The target is a bacterial type II toxin-antitoxin system toxin of the RelE/ParE family.

Target sequence: MTYRVQIQPPAAEDLDAAYRWIAERSPGSAARWLDGASRAIQTLSRFPERCPLAPEHDAFQEVIRQLLYGDYRVLFTVDGSQVRVLHVRHGARRYLTPEYSSLSDA

Starting nanobody, numbered sequentially along the chain: EVQLQASGGGLVQAGGSLRLSCAASRSISDFLYMGWYRQAPGKQRELVASIGLGGGTDYPDSVKGRFAISRDNAENTVYLQMNSLKPEDTAVYYCNTIALGSGDFWGQGTQVTVSS

Computed backbone of the complex, before any changes:
């Protein structure tokens, strides 16, 4: 089964921010990073439930999975035949909680 | 496969404006990145503007405040508005994209020449 992978607005903003942070040091590295992230995210079109539950699952009481890409975590949920990419966060950042953040409802 | 067509270059006097267009062969609504680069003779290619999927833009100091990138998803086109042009902006301008799952793609260049 092939899932439709959709990047939600918060995740799109996360990708933009990560790109800019890397680009300040090396524009070439930022482009390579984004290309790799794009390819990794697209792998979620097949067998997305192979990815383990994210720590955020417990805090939000929602089925939230994570895909690891280098030092980043791609947070997503599976909804029918769709994979909704909710956030892309650096692994050193604290986990999201309802007190400080909300997940995308789109 | 994505094909990109850059256009809108030309000869302009210093202080003038040009608008470059980069038309894509398919929908750009899921492009993670679209960027404009330039290369002058004897110099390395450099980024002059980028726009991400979330709408975030980035510019080097040399063009900040003078150049503006935008995207028009209905026309599958990304624009570079270049104002207050200087002779040092003379270069071949290239557009580039990173499409979800497909890799990066480059358009052919368009020549911009700014006369003093």
């Amino acid at each position: 089964m092939t899932y439709r992978v959709q990047i939600q607005p918060p995740a799109a903003e996360d990708l933009d921010a990560a790109y800019r942070w890397i680009a300040e040091r090396s524009p070439g590295s930022a482009a390579r990073w984004l290309d790799g992230a794009s390819r990794a995210i697209q792998t979620l079109s097949r067998f997305p439930e192979r990815c383990p539950l994210a720590p955020e699952h417990d805090a939000f009481q929602e089925v939230i999975r994570q895909l690891l890409y280098g030092d980043y975590r791609v947070l997503f949920t599976v909804d029918g035949s769709q994979v909704r990419v909710l956030h892309v966060r650096h692994g050193a950042r604290r986990y999201l909680t309802p007190e400080y953040s909300s997940l995308s409802d789109a | 496969e994505v094909q990109l067509q850059a256009s809108g270059g030309g000869l302009v006097q210093a202080g003038g404006s040009l608008r470059l267009s980069c038309a894509a062969s398919r929908s750009i609504s899921d492009f993670l990145y679209m960027g404009w680069y330039r290369q002058a003779p004897g110099k390395q290619r450099e980024l002059v503007a980028s726009i991400g999927l979330g709408g975030g833009t980035d510019y080097p100091d040399s063009v900040k405040g003078r150049f503006a990138i935008s995207r028009d998803n209905a026309e599958n086109t990304v624009y570079l508005q270049m104002n207050s042009l200087k002779p040092e902006d003379t270069a071949v301008y290239y557009c580039n994209t990173i499409a979800l799952g497909s890799g990066d793609f480059w358009g052919q260049g368009t020549q911009v020449t700014v006369s003093s």

All structures and binding outcomes described here were predicted by computer rather than measured.

## Round 1: positions 32, 33 and 52

The binder substitutions Leu32Val/Tyr33Phe/Gly52Leu were predicted to strengthen binding. In CDR1, the smaller Val32 retained leucine's packing against target Leu34 and Ser38, while Phe33 kept target Tyr19 but lost Leu34. In CDR2, Gly52 had only grazed target Asp16, whereas Leu52 lay against Asp16 and Tyr19. Elsewhere, binder Leu53 lost its backbone hydrogen bond to Asp16, and binder Ile98 its contact with Leu34. No single substitution could be credited, and all three entered the template, the design on which the next round was built.

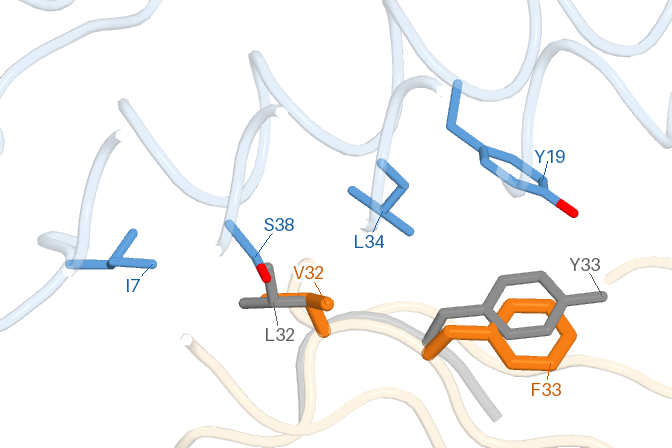
Leu32Val and Tyr33Phe near target Tyr19, Leu34 and Ser38, with old side chains in gray, new ones in orange and target residues in blue. The close-ups each come from a single predicted structure, whose polar contacts are dashed; only those that persist from model to model count as bonds in the text.

## Round 2: positions 55, 100 and 103

With Gly55Thr/Leu100Asn/Gly103Leu, predicted affinity fell sharply. The model found no reliable placement for the variant. In the template, Gly55 of CDR2 hydrogen-bonded through its backbone to target Asp16. In CDR3, Leu100 rested on target Ile7, Ser38 and Ile41, and Gly103 brushed Asp35 and Arg39. A polar asparagine may have suited the isoleucines poorly, although replacing either glycine could also have strained a loop. The template was kept.

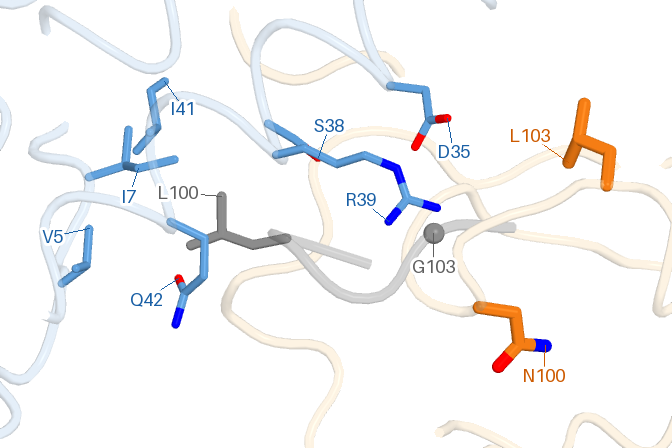
Leu100Asn and Gly103Leu, laid onto the template's pose, near target Ile7, Asp35, Ser38, Arg39 and Ile41.

## Round 3: positions 53 and 100

Leu53Glu/Leu100Gln made a much poorer predicted binder and was discarded. Both binder leucines had packed against target Ile7, with Leu53 also reaching Ala12 and Leu100 reaching Ser38 and Ile41. No dependable complex emerged. Burying polar groups against hydrocarbon costs them their hydration, a plausible penalty here, and Glu53 would also have brought negative charge near target Asp16.

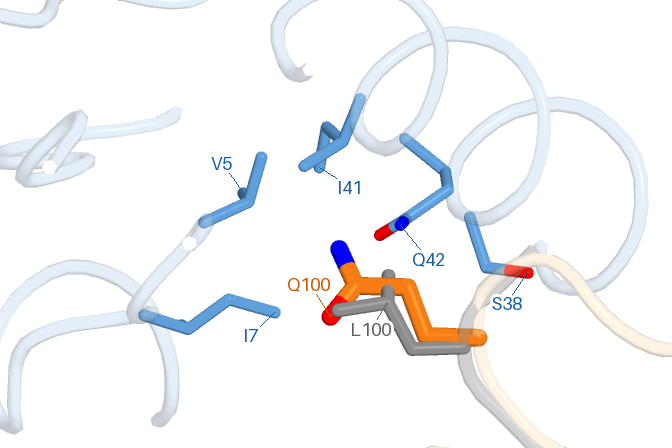
Leu100Gln, superimposed on the template's pose, beside target Ile7, Ser38 and Ile41.

## Round 4: positions 52, 100 and 102

Leu52Met/Leu100Phe/Ser102Asn was predicted to weaken binding greatly. Met52 preserved the contacts with target Asp16 and Tyr19 and added Leu34, which binder Phe33 also regained. Phe100 extended leucine's footprint to target Val5 and Gln42, while Asn102, like serine, only skimmed Arg39. The contacts did not explain the loss, since touching more of the target had brought no advantage. The template stood.

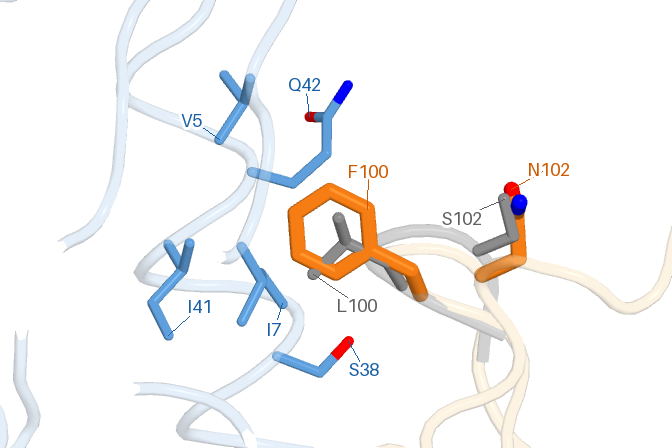
Leu100Phe and Ser102Asn with target Val5, Ile7, Ser38, Ile41 and Gln42.

## Round 5: positions 52 and 101

The Leu52Tyr/Gly101Lys variant was far less likely to bind, by the model. Its position on the target was uncertain, leaving only the old contacts as a guide: binder Leu52 against target Asp16 and Tyr19, and the Gly101 backbone hydrogen-bonded to target Ser38. Tyrosine may have been too bulky, or lysine may have disturbed a close backbone approach. Neither was retained.

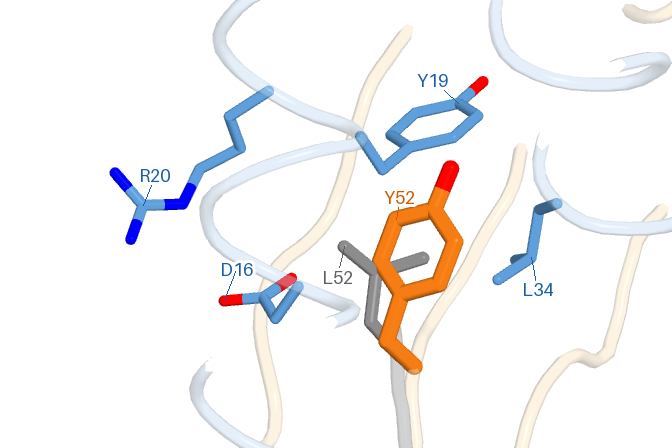
Leu52Tyr among target Asp16, Tyr19, Arg20 and Leu34.

## Round 6: position 53

Leu53Phe alone lowered predicted affinity steeply. Binder Phe53 packed against target Ile7 and Ala12 just as leucine had, and even recovered the backbone hydrogen bond to Asp16, so the contacts offered no explanation. One possibility was that a flat, rigid ring fitted this nonpolar patch less comfortably than a smaller aliphatic side chain. Leu53 stayed in the template.

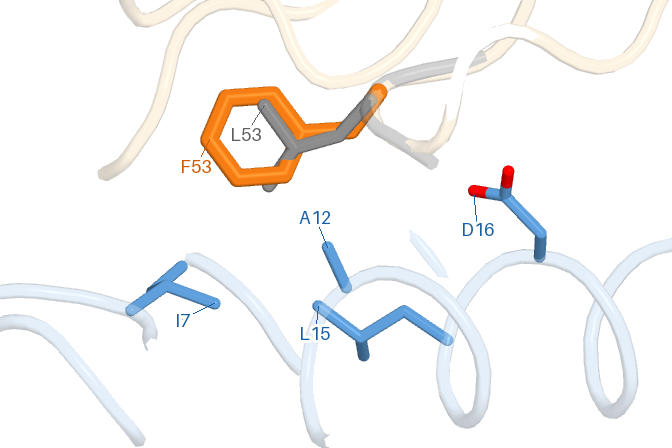
Leu53Phe beside target Ile7, Ala12, Leu15 and Asp16.

## Round 7: position 52

The single substitution Leu52Val gave a much poorer predicted binder. Leucine had lain against target Asp16 and Tyr19, but with valine the model could not settle on a binding mode. Valine branches directly beside the backbone, and it may have crowded or reshaped the CDR2 loop that approached Asp16. The template did not change.

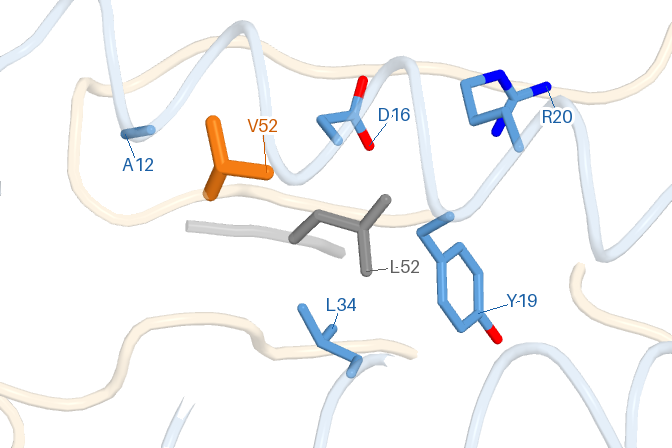
Leu52Val near target Asp16, Tyr19, Arg20 and Leu34.

## Round 8: positions 52 and 102

Predicted affinity dropped heavily with Leu52Tyr/Ser102Ile. The substitutions replaced binder Leu52, on target Asp16 and Tyr19, and binder Ser102, at the fringe of target Arg39, and yielded no trustworthy complex. Tyr52 had now appeared in two unfavorable combinations, which cast suspicion on its large ring without isolating its effect. The variant was set aside.

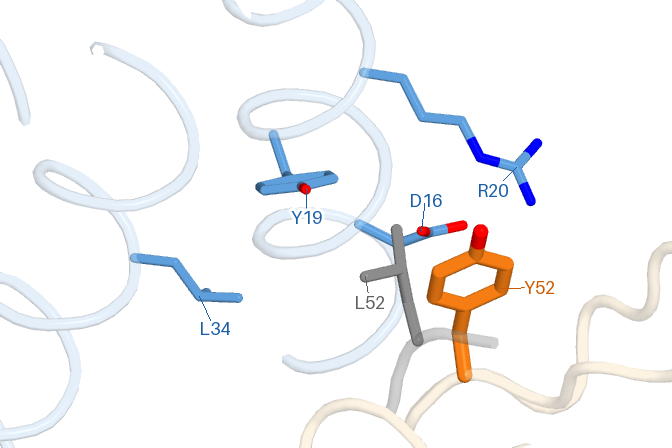
Leu52Tyr with target Asp16, Tyr19, Arg20 and Leu34 around it.

## Round 9: positions 53, 100 and 101

Leu53Tyr/Leu100Tyr/Gly101Ala was predicted to weaken binding severely, and the template was retained. No convincing arrangement replaced the packing of the binder's leucines around target Ile7 or the hydrogen bond from Gly101 to target Ser38. Given round 6, an aromatic ring at position 53 might have been enough to cause the loss, so little could be concluded about Tyr100 or Ala101.

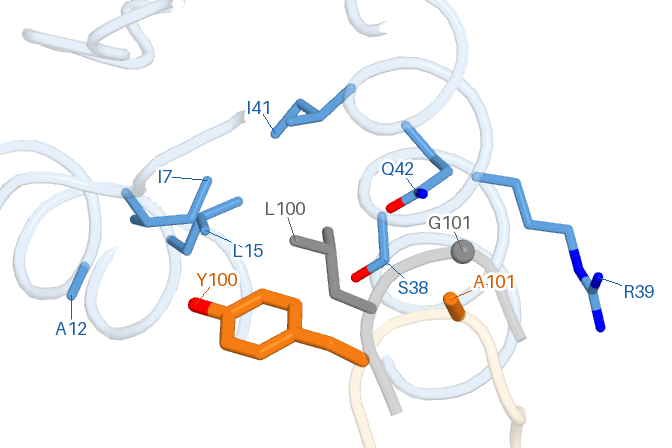
Leu100Tyr and Gly101Ala near target Ile7, Ser38, Ile41 and Gln42.

## Round 10: positions 52 and 99

With Leu52Gly/Ala99Val, predicted affinity rose. Restoring binder Gly52 gave up the packing on target Tyr19 and left only a faint contact with Asp16, while Val99 in CDR3 touched target Ser38 as lightly as alanine had. The gains appeared in neighboring residues: binder Phe33 regained target Leu34, and binder Leu53 regained its backbone hydrogen bond to Asp16. Removing the side chain at position 52 may have let them settle closer, although Val99 could also have contributed. The pair was carried into the new template.

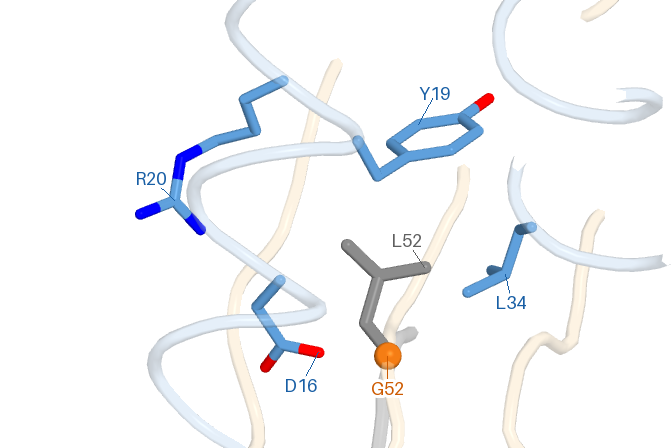
Leu52Gly beside target Asp16, Tyr19, Arg20 and Leu34.

## Round 11: position 32

Val32Leu, a return to the starting residue, made the nanobody far less likely to bind, by the model. Val32 packed against target Leu34 in this template, whereas Leu32 packed against Ser38 instead. Leucine had reached both in the starting design, so its fit evidently depended on its surroundings. Here the shorter valine, which was kept, seemed better placed to make the hydrophobic contact.

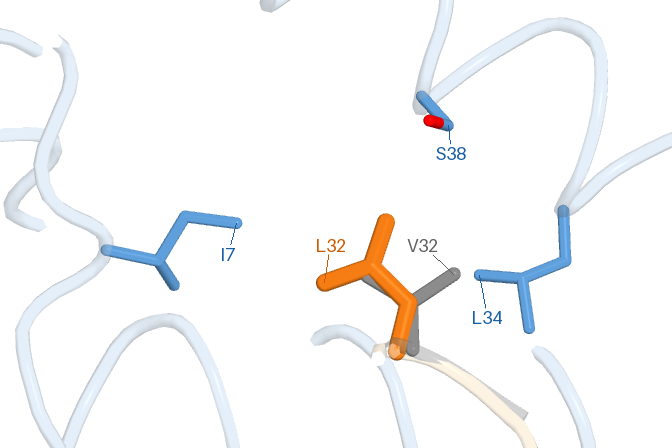
Val32Leu with target Ile7, Leu34 and Ser38.

## Round 12: positions 33 and 102

Phe33Tyr/Ser102Arg was a far poorer predicted binder than the template, which was kept. Binder Phe33 had spanned target Tyr19 and Leu34, but Tyr33 held only Leu34. Arg102 made no lasting contact where serine had brushed target Arg39. The added hydroxyl may have shifted the ring, though tyrosine had reached Tyr19 in the starting design. Repulsion between the arginines was another possible cause.

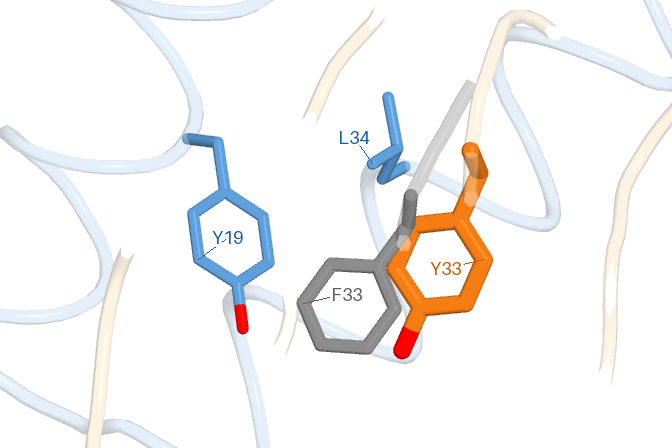
Phe33Tyr next to target Tyr19 and Leu34.

## Round 13: positions 50, 100 and 101

A large fall in predicted affinity followed Ser50Thr/Leu100Phe/Gly101Thr. Binder Ser50, in CDR2, had made only glancing contact with target Tyr19, while Leu100 packed on target Ile7 and Ser38 and Gly101 hydrogen-bonded to Ser38. The variant could not be placed with any certainty. Enlarging adjacent CDR3 residues may have crowded the loop against the target helix. None of the substitutions was adopted.

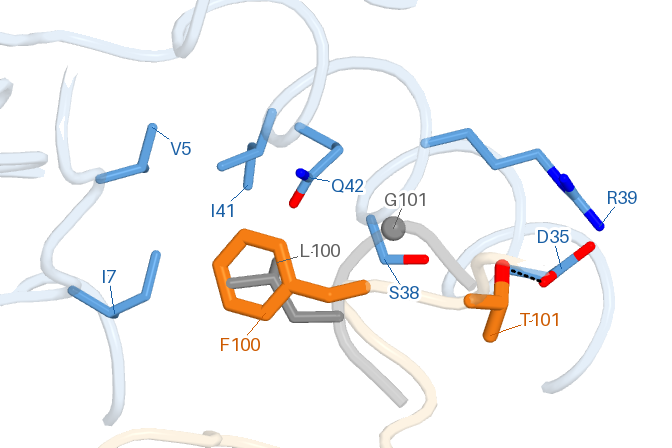
Leu100Phe and Gly101Thr near target Ile7, Ser38, Ile41 and Gln42.

## Round 14: positions 98 and 101

Ile98Leu/Gly101Tyr was predicted to weaken binding drastically and was dropped. In CDR3, Ile98 had rested on target Ala31 and Asp35, along the same helix whose Ser38 bonded to the Gly101 backbone. The model offered no secure pose. Leucine altered only the branching at position 98, so the ring at 101 seemed the likelier obstacle, though their effects were not separated.

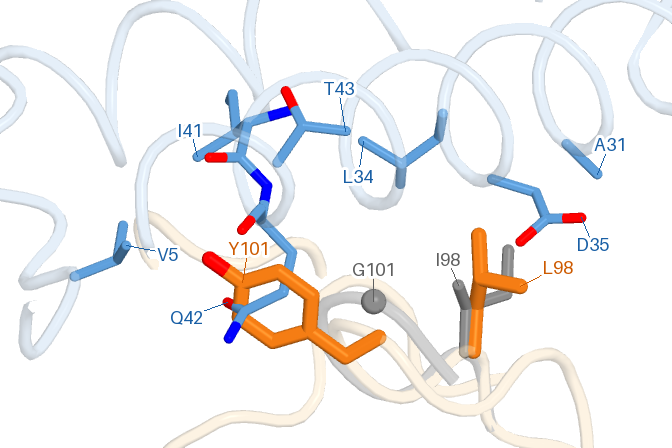
Gly101Tyr and Ile98Leu, overlaid on the template's pose, with target Ala31, Leu34, Asp35 and Gln42.

## Round 15: positions 54 and 101

By the model, Gly54Met/Gly101Tyr was much less likely to bind. Both binder glycines had formed backbone hydrogen bonds, Gly54 to target Asp16 and Gly101 to target Ser38, and without them no well-defined complex appeared. Glycine permits close approach and backbone angles that other residues resist, and either property may have mattered. The template kept both glycines.

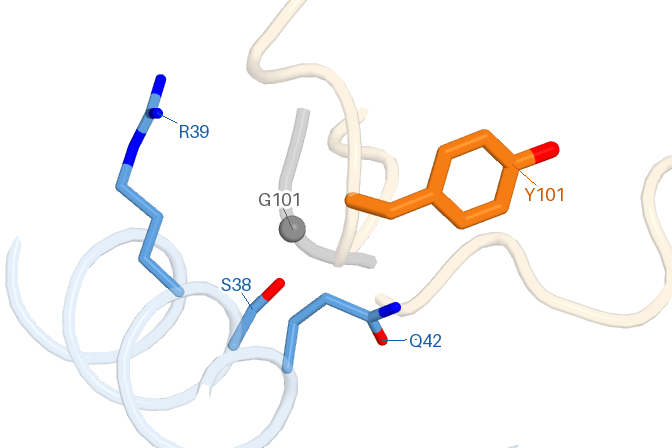
Gly101Tyr, placed on the template's pose, near target Ser38, Arg39 and Gln42.

## Round 16: positions 52, 99 and 100

Gly52Ile/Val99Leu/Leu100Gly cut predicted affinity sharply, leaving the template in place. Binder Gly52 and Val99 had been marginal contacts of target Asp16 and Ser38, respectively, whereas Leu100 had packed against Ile7 and Ser38. The variant's orientation was unresolved. Gly100 removed that hydrophobic side chain entirely, and Ile52 branched beside the backbone like the valine of round 7, so either could plausibly account for the result.

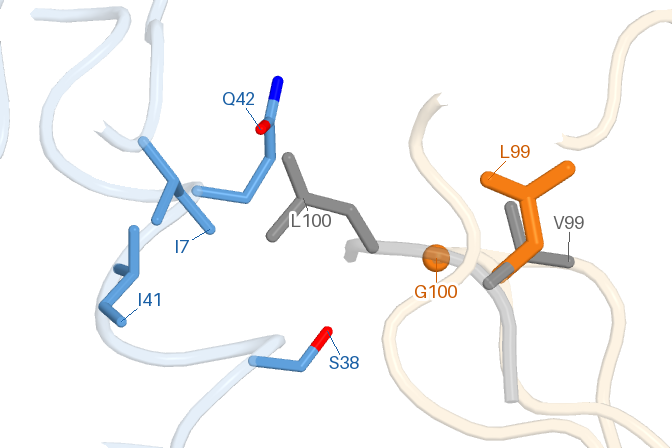
Leu100Gly and Val99Leu, mapped onto the template's pose, beside target Ile7, Ser38, Ile41 and Gln42.

## Round 17: positions 54 and 98

Gly54His/Ile98Thr produced a much poorer predicted binder and was not carried forward. No credible pose showed what became of the Gly54 hydrogen bond to target Asp16 or the Ile98 packing on target Ala31 and Asp35. Threonine kept isoleucine's branching but offered less nonpolar surface, while histidine may have hindered the CDR2 backbone.

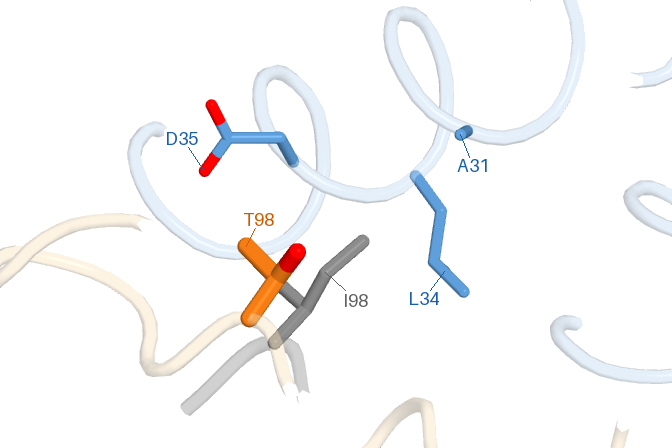
Ile98Thr, set onto the template's pose, with target Ala31, Leu34 and Asp35.

## Round 18: position 104

Asp104Asn was predicted to strengthen binding. Binder Asp104, in CDR3, had no persistent contact with the target, whereas Asn104 lightly touched target Asp35. Because the two side chains are nearly the same size, the gain probably came from removing a negative charge near the target's carboxylate rather than from new packing. The substitution joined the template.

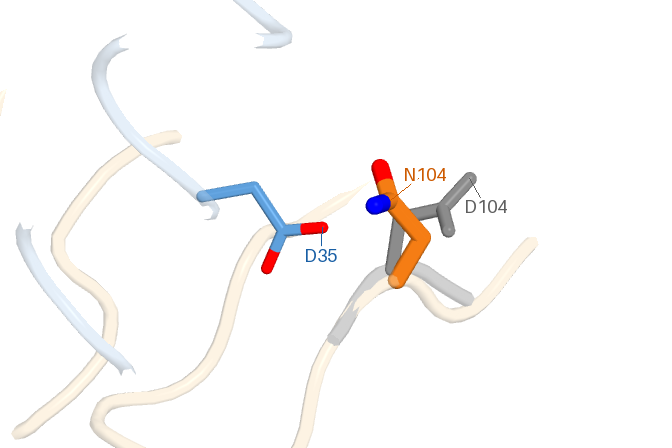
Asp104Asn beside target Asp35.

## What the predictions favor

The best design came from round 18 and carried Leu32Val/Tyr33Phe/Ala99Val/Asp104Asn relative to the start. It was a far better predicted binder, with a confidently modelled interface.

Final sequence: EVQLQASGGGLVQAGGSLRLSCAASRSISDFVFMGWYRQAPGKQRELVASIGLGGGTDYPDSVKGRFAISRDNAENTVYLQMNSLKPEDTAVYYCNTIVLGSGNFWGQGTQVTVSS

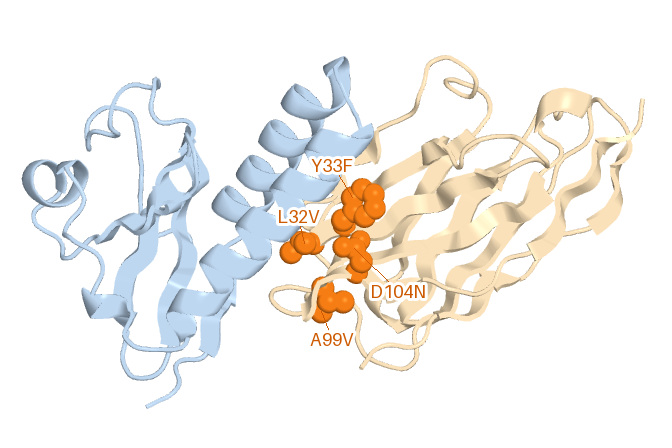
The whole final complex, with the target in pale blue, the binder in pale orange and side chains that differ from the start as orange spheres.

The predictions favored closely fitted hydrophobic side chains on the binder: Val32 against target Leu34, Phe33 across Tyr19 and Leu34, Leu53 on Ile7 and Ala12, Ile98 along Ala31, Leu34 and Asp35, and Leu100 on Ile7, Ser38 and Ile41. Size mattered, since single substitutions to larger residues at 32 and 53 each sharply lowered predicted affinity.

The polar contacts came from the binder's backbone, with Leu53, Gly54, Gly55 and Gly56 hydrogen-bonded to target Asp16, and Gly101 to target Ser38. The model favored keeping these glycines, although Gly56 was never varied and the others were replaced only in combinations. It also preferred neutral asparagine to aspartate at binder position 104, near target Asp35, and glycine at 52 when paired with Val99.

The predictions argued against leucine at binder position 32, valine at 52 and phenylalanine at 53. On the weaker evidence of combined substitutions, they also disfavored polar residues at 53, 98 or 100, aromatic rings at 52 or 100, and any side chain at 101.